Mutating a minibinder against a Bacteroidota Aha1-like protein

The target is a Bacteroidota protein containing an Activator of Hsp90 ATPase homologue 1/2-like C-terminal domain, and the sequence here may be just one domain of it.

Target sequence: MNNRIENTITINASPAIIWGALTQPMLMRQWMGEPEMEIEVHTDWQVNGPILISGFHHIKFENKGVVLQHDINSILEYSHFSSVSRLVDIPGNYSILRFILTPIENQTILRLTIDNFPTETIFKHLEFYWRTTITLIKEFIEKEMKVIPTTTISR

Starting binder, 68 residues: MSIIEKIIKKVKEEAEKLYEVVKKNNTDEAKEGLFDFLRKSELRRGRDDPPTVKLYDVLREYMDKLEE

The two are predicted to dock like this:
Amino acid sequence: MNNRIENTITINASPAIIWGALTQPMLMRQWMGEPEMEIEVHTDWQVNGPILISGFHHIKFENKGVVLQHDINSILEYSHFSSVSRLVDIPGNYSILRFILTPIENQTILRLTIDNFPTETIFKHLEFYWRTTITLIKEFIEKEMKVIPTTTISR
Amino acid sequence: MSIIEKIIKKVKEEAEKLYEVVKKNNTDEAKEGLFDFLRKSELRRGRDDPPTVKLYDVLREYMDKLEE
């Protein structure tokens, strides 16, 4: 398939705060799924190094990929292949996730793109999952992480 | 009617009920109720089969309605 998923949301937080939520395994677990899924994220974020995300949701799953870009506070990109796909593990069956942070005044625009979908079911799953998850990322950051509101001059 | 098609029918019926509450009340709680139901209704299946595609089409339909 040659479709692209694109989701954009504005978050009332700095790029650095959002970057933490997107890259720290302990924070990623908070928005990726429910606590009973026991999500684990394993990576050192080395470009060309591995990223492994595992958990349990009806069945045990393991999502594996390679870190493609790690530009702190700006661009995060990694590949994604799920064990539940039942596809052969070759590069053509990996999707590419990319998060782009663009500061705008006191907020940040988070843009997520996903490319390459081996099957229609994988496309529909990733489309629905990330459309809903990007909202949860915003809620997690704004409710659970400290955000300094607009600066005031009062003393 | 297959098992998955029965699930799709039940999901659509419940989503419609929850959306009617959103239209009537338009509160954060009503919207969160529909959102949570739709997200919980997801089936993580890697196989490319028509019933799973239909389920996601229903979920997308109500997510579109919720965001209007």
């Amino acid at each position: 398939m040659n479709n692209r998923i694109e989701n954009t949301i504005t978050i009332n937080a700095s790029p650095a705060i959002i970057w933490g939520a997107l890259t720290q395994p302990m924070l990623m677990r908070q928005w990726m799924g429910e606590p009973e899924m026991e999500i684990e994220v394993h990576t050192d974020w080395q470009v060309n190094g591995p990223i492994l995300i595992s958990g349990f949701h009806h069945i045990k799953f393991e999502n594996k990929g390679v870190v493609l870009q790690h530009d702190i506070n700006s661009i995060l990109e990694y590949s994604h292949f799920s064990s539940v796909s039942r596809l052969v593990d070759i590069p053509g069956n990996y999707s590419i996730l990319r998060f782009i942070l663009t500061p705008i005044e006191n907020q940040t625009i988070l843009r997520l793109t996903i490319d390459n979908f081996p099957t229609e079911t994988i496309f529909k799953h990733l489309e629905f999952y990330w459309r809903t998850t990007i909202t949860l990322i915003k809620e997690f950051i704004e409710k659970e992480m400290k955000v300094i509101p607009t600066t005031t001059i009062s003393r | 009617m297959s098992i998955i098609e029965k699930i799709i029918k039940k999901v659509k019926e419940e989503a419609e009920k929850l959306y009617e509450v959103v239209k009537k009340n338009n509160t954060d709680e009503a919207k969160e109720g529909l959102f949570d139901f739709l997200r919980k209704s997801e089936l993580r299946r890697g196989r490319d089969d028509p019933p799973t595609v239909k389920l996601y089409d229903v979920l997308r339909e109500y997510m579109d309605k919720l965001e209007e």

The site centres on the target's helical stretch from E120 to L136, where H125 and F128 lie among threonines and charged residues, including K124 and R131. The binder meets it with helix 2, helix 3 and the loop between them. All structures and outcomes described here are computed by a structure prediction model, not measured, and real binding may differ.

1. What D64G does, basically, is sharply reduce predicted binding relative to the starting design. D64, on binder helix 3, forms a salt bridge with target R131, and with glycine there the binder cannot be placed reliably. Glycine removes the charge and tends to loosen helices, and either could be responsible. D64 stays.

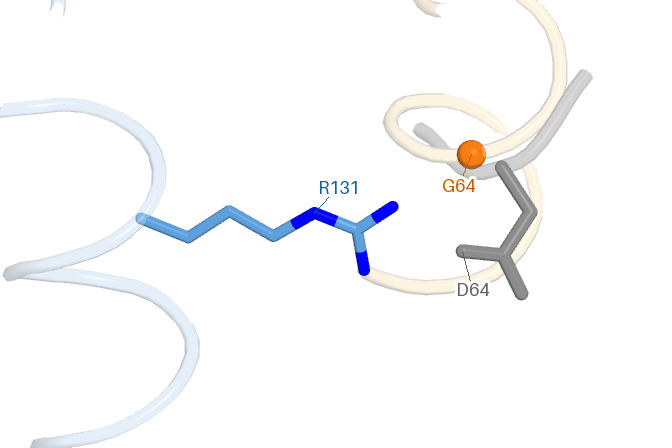
D64G beside target R131, with the old side chain in gray, the new residue in orange and the target in blue. Dashes in these pictures mark polar contacts in a single prediction; a bond that most other predictions lack is treated as absent in the text.

2. If R44G, R47D and M63L are tested together, they should come out far behind the starting design. In the binder's loop, R44 loses its hold on target H57 and H125, and position 47 loses its backbone hydrogen bond to target T121. On helix 3, M63 rests against target R131 and T132, whereas leucine only grazes F128. The binder shifts, no single mutation can be blamed, and all are dropped.

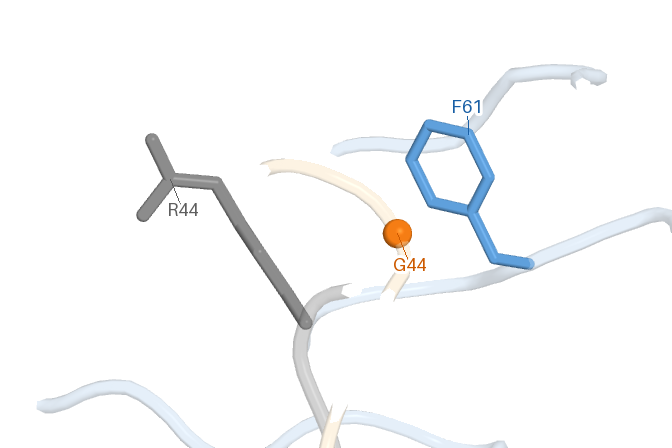
R44G near target F61, with the old binder laid onto the new pose.

3. Following R39M, the complex shows greatly impaired binding in the prediction. From binder helix 2, R39 lies against target Y129 and L136 and hydrogen-bonds to T132 and T133. The mutant has no dependable placement. Methionine is also long but cannot donate side-chain hydrogen bonds, which suggests that arginine's polar tip matters. R39 stays.

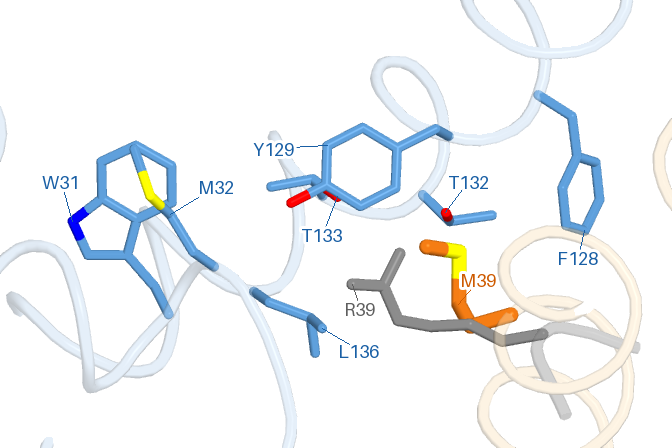
R39M laid onto the earlier pose, near target Y129, T132, T133 and L136.

4. What D48S does is cut expected binding severely. The binder's loop residue D48 touches target T119 and hydrogen-bonds to both the side chain and backbone of T121, although it sits near the like-charged E120. With serine, the binding arrangement becomes uncertain. In this design the carboxylate may help anchor the loop, and the mutation is discarded.

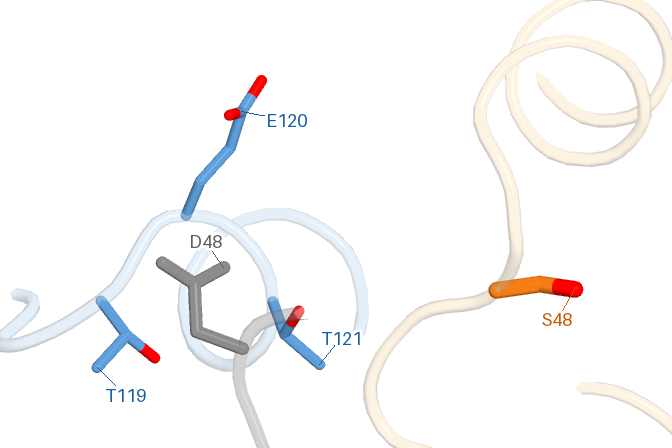
D48S laid onto the earlier pose, beside target T119, E120 and T121.

5. If E42Q is tested, it should come out ahead of the starting design. This binder loop residue stays against target F128 but gives up its charge and its hydrogen bond to H125. Elsewhere, binder R39 settles against target T132, binder V53 reaches target T121, and the backbone of binder G46 bonds to target T119. Binder D48 meanwhile loses its contact with T119 and its bonds to T121. These mixed changes offer no simple explanation. E42Q is carried forward in the best design so far.

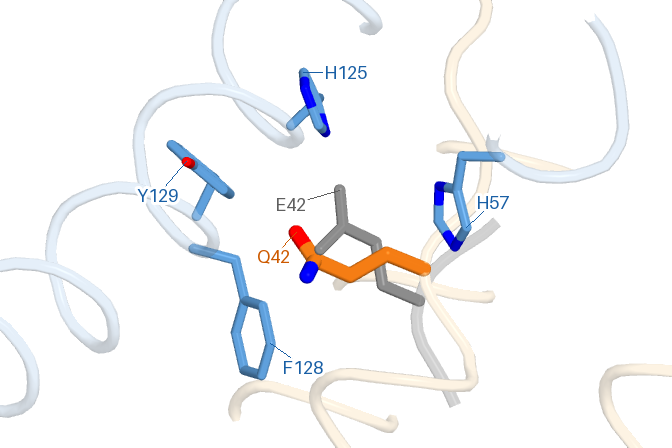
E42Q among target H57, H125, F128 and Y129.

6. Following L43Q, D49Y and Y56L, modelled binding falls far below that of the best design so far. In the binder's loop, L43 only brushes target H58 and H125, and the backbone of D49 bonds to target T121. On helix 3, Y56 lies across target K124, H125 and F128 and hydrogen-bonds to H125. The mutant cannot be positioned with confidence. Losing the tyrosine is a plausible cause, but this step does not isolate it. None is kept.

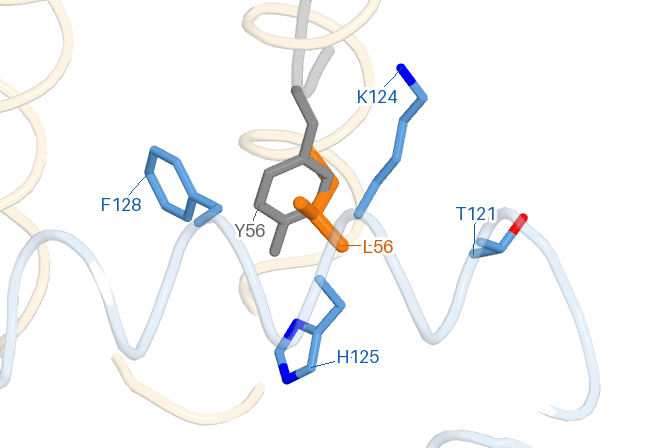
Y56L beside target T121, K124, H125 and F128.

7. What E14I, E32K and R60D do together is boost predicted binding. Binder positions 14 and 32, on helices 1 and 2, have no lasting contact with the target before or after. On helix 3, R60 by now sits near the like-charged target K124, whereas aspartate forms salt bridges with K124 and R131. Better charge matching is a likely reason, even though D60 is near target E127 and binder M63 loses touch with R131. The credit still belongs to the group, and all three join E42Q in the best design so far.

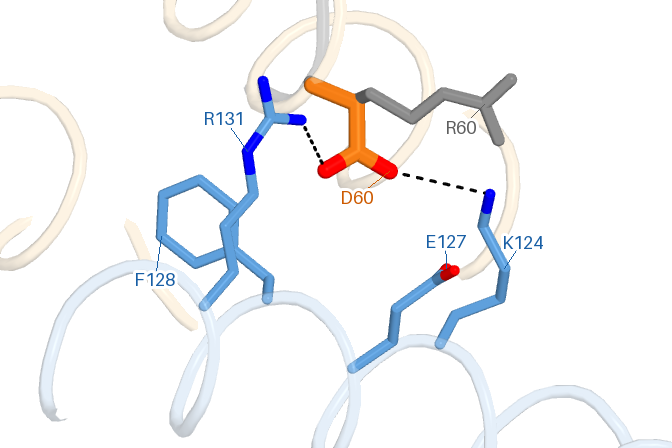
R60D among target K124, E127, F128 and R131.

8. If V53I is tested, it should come out about level with the best design so far. V53, on binder helix 3, nestles against target E120, T121 and K124, and isoleucine keeps E120 and K124. The extra methyl group seems to be tolerated without adding anything, so valine stays.

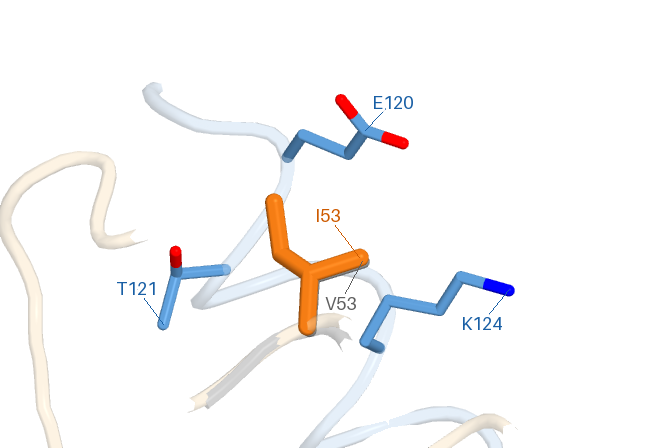
V53I beside target E120, T121 and K124.

9. Following R47E, V53I and M63K, the complex is expected to bind much more weakly. Binder position 47 trades its backbone bond to target T121 for contact with V84 and S85. Binder I53 only skims T121, and K63 brings a positive charge near target R131. The whole binder moves toward target H57 and H58, and its F35, R39 and R44 each lose an interaction. The combination appears to unseat the interface and is dropped.

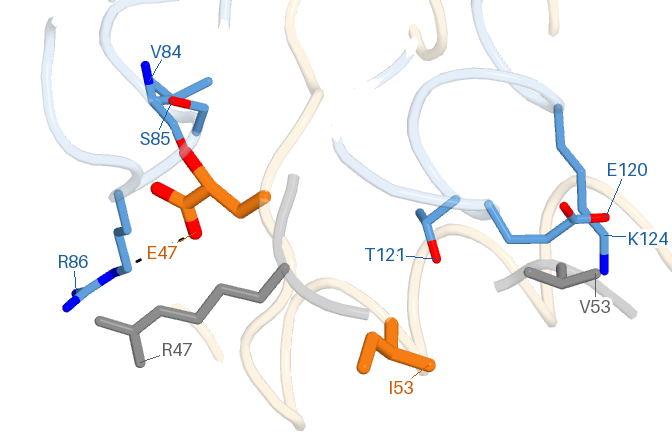
R47E and V53I with target V84, S85, R86, E120, T121 and K124.

10. What L43Y, V53I and M63K do, basically, is reduce modelled binding. In the binder, Y43 gains contact with target H58, while I53 retains only target E120. Binder K63 lies against target F128, R131 and T132, and binder D60 loses its salt bridge to target K124. Repulsion between the new lysine and R131 may contribute, though the mutations are not separated here. The set is not kept.

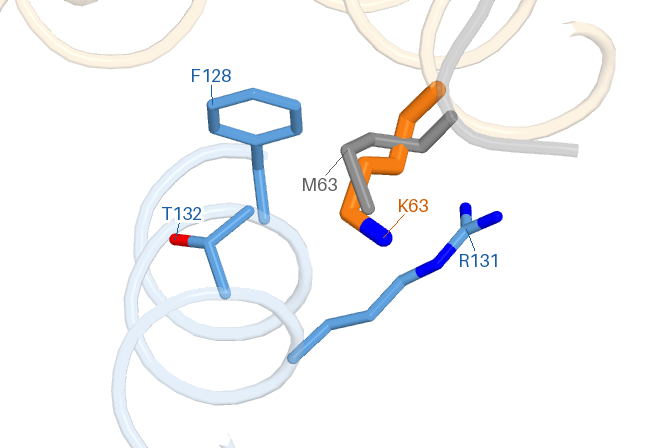
M63K beside target F128, R131 and T132.

11. If R47E is tested alone, it should finish roughly even with the best design so far. The binder keeps its backbone bond from this position to target T121, the glutamate adds a salt bridge to target R86, and binder D48 bonds to the backbone of target E120. One possible reading is that the new pairings only repay the cost of taking charged groups out of water. R47 stays.

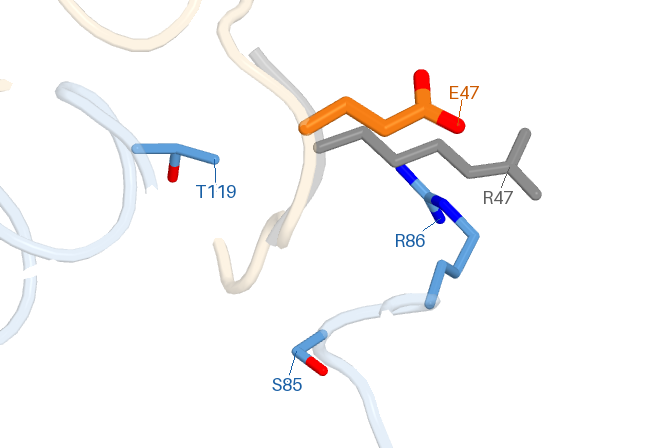
R47E near target S85, R86 and T119.

12. Following L59F, computed binding is severely impaired. L59, on binder helix 3, sits against target F128, and the phenylalanine version yields no trustworthy arrangement. Aromatic rings often pair well, but they need room, and this space may suit only the smaller leucine. L59 is retained.

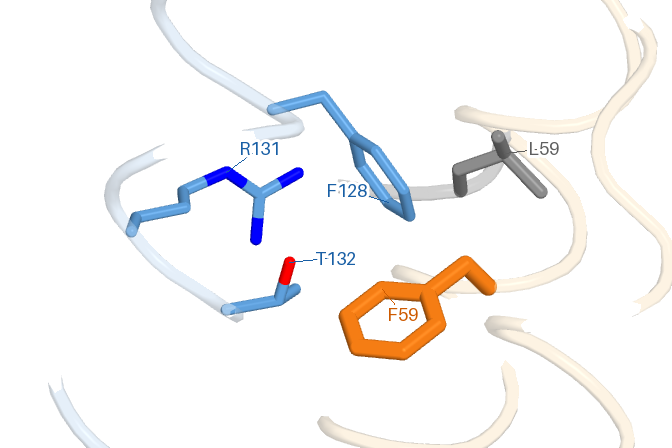
L59F beside target F128, R131 and T132.

13. What Q42L, R44S and Y56E do is greatly lower predicted binding. Binder L42 contacts target H125 as well as F128, but S44 keeps only target F61, losing arginine's contact and hydrogen bond with H125. Binder E56 hardly reaches the surface that tyrosine covered. The binder shifts, and its backbone bonds from G46 and R47 to target T119 and T121 disappear. Removing the large side chains around H125 may be the cause. All three are discarded.

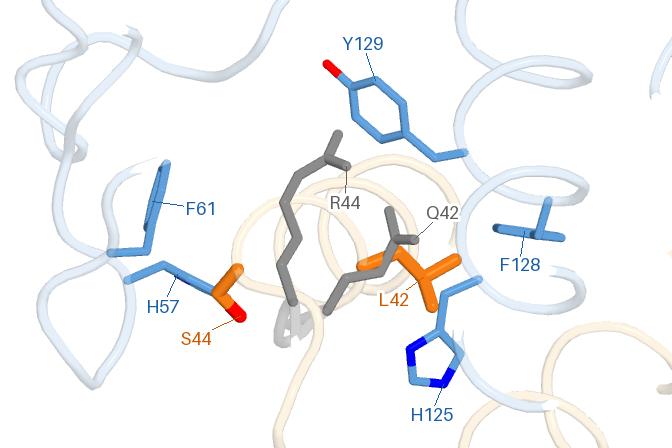
R44S and Q42L near target H57, F61, H125 and F128, with the old binder laid onto the new pose.

14. If L38V, D60G and M63Q are tested together, they should trail the best design so far by a wide margin. L38, on binder helix 2, has only glancing contact with target F128. Binder D60 bridges target K124 and R131, and binder M63 covers target F128 and T132. The mutant's placement is unreliable. Lost salt bridges, a glycine within a helix and a more polar position 63 could each contribute. None is carried forward.

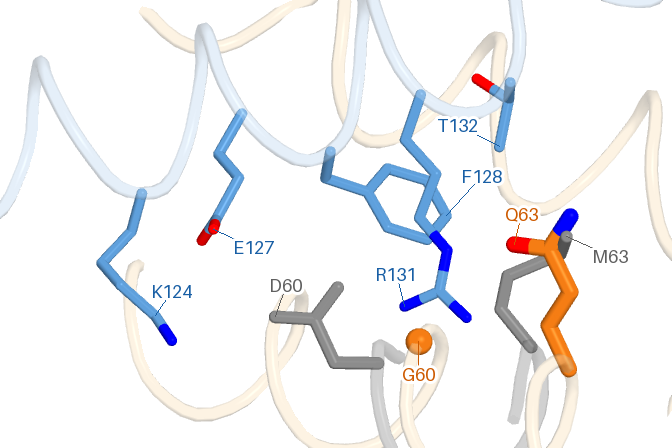
M63Q and D60G laid onto the earlier pose, near target K124, F128, R131 and T132.

15. Following M63K alone, the complex shows impaired binding in the model. The binder's lysine keeps target T132 but leaves F128 and lies against the like-charged R131. As in step 10, binder D60 loses its bridge to target K124. A positive charge therefore seems ill suited here, and it could account for the decline in that step. M63 stays.

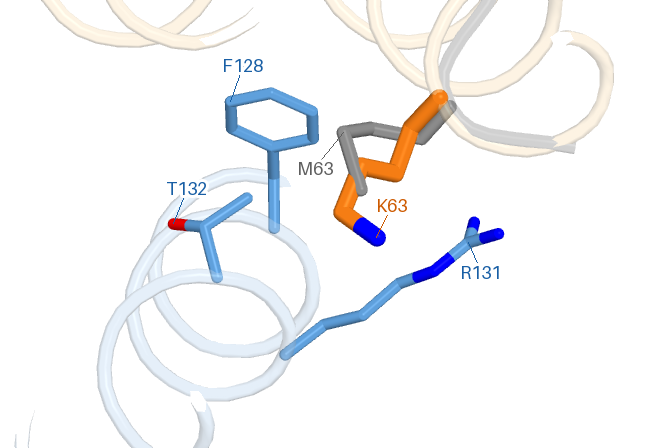
M63K with target F128, R131 and T132.

16. What Q42I, D60Y and M63W do is weaken expected binding drastically. Binder I42 adds target H57 and Y129 to its contacts, along with a backbone bond to H58. Binder Y60 and W63 both press against target F128 and R131, and Y60 bonds to the backbone of target E127, but the salt bridges of D60 are gone. Broader contact may fail to make up for lost charge pairing, though the cause is not isolated. The set is dropped.

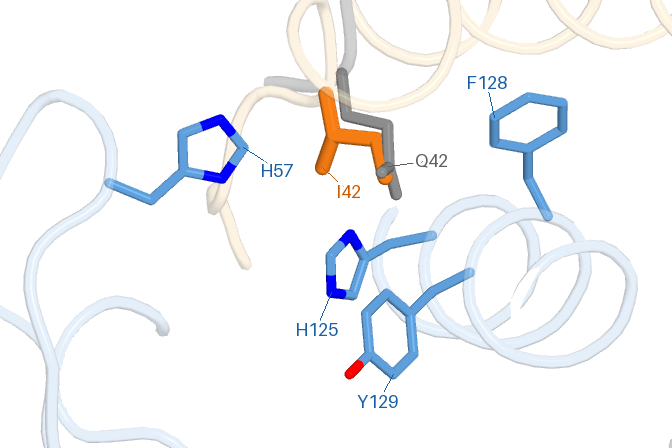
Q42I among target H57, H125, F128 and Y129.

17. If F35W is tested, it should land far behind the best design so far. F35, on binder helix 2, rests on target T132 and L136, and with tryptophan the prediction settles on no clear binding mode. The larger double ring probably fits this patch poorly. F35 stays.

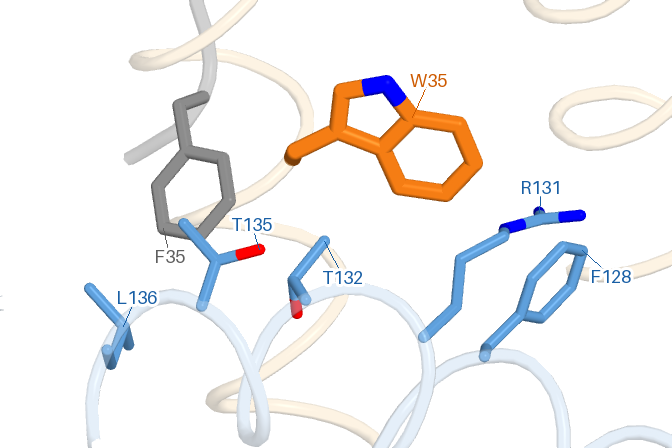
F35W near target F128, T132, T135 and L136.

18. Following Y56L alone, predicted binding is weaker. The binder's leucine still touches target K124 and H125 but loses F128 and the hydrogen bond to H125. Binder Q42 picks up bonds to H125, while binder R44 stops resting against it and binder G46 loses its bond to target T119. Tyrosine's ring and hydroxyl seem only partly replaceable, so Y56 stays. The loss is smaller than in step 6, although both the parent design and the accompanying mutations differ.

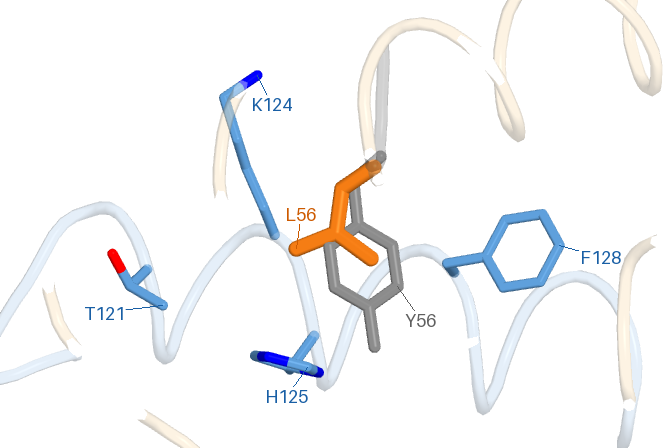
Y56L with target T121, K124, H125 and F128.

The best design overall comes from step 7 and carries E14I, E32K, E42Q and R60D. It is predicted to bind far better than the starting design, and its interface is modelled with confidence.

Final sequence: MSIIEKIIKKVKEIAEKLYEVVKKNNTDEAKKGLFDFLRKSQLRRGRDDPPTVKLYDVLDEYMDKLEE

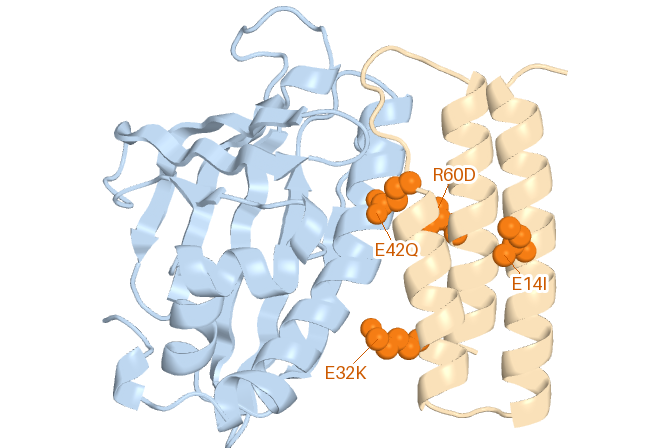
The final complex, with the target in pale blue, the binder in pale orange and the side chains that differ from the start as orange spheres.

Against this target, the predictions favor a binder that surrounds target F128 with well-fitted side chains. That means tyrosine at binder position 56, which also hydrogen-bonds to target H125, leucine at 59, methionine at 63, and glutamine over glutamate at 42. On helix 2, they favor phenylalanine at 35 against target T132 and L136, and arginine at 39 to bond with target T132 and T133. Along helix 3, acidic residues at 57, 60, 64 and 67 complement target K124 and R131, although only position 64 is changed on its own.

In the binder's loop, the favored design holds target F61 and H125 with R44, and reaches target T119 and T121 through backbone hydrogen bonds. Aspartate is preferred to serine at 48, at least in the starting design. Position 47 accepts arginine or glutamate, and position 53 on helix 3 accepts valine or isoleucine.

The predictions argue against larger rings at binder positions 35 and 59, methionine at 39, leucine at 56, lysine at 63 and glycine at 64. They also suggest that extra contacts alone are a poor guide, and that matching the size and charge of each side chain to its patch of the target matters more.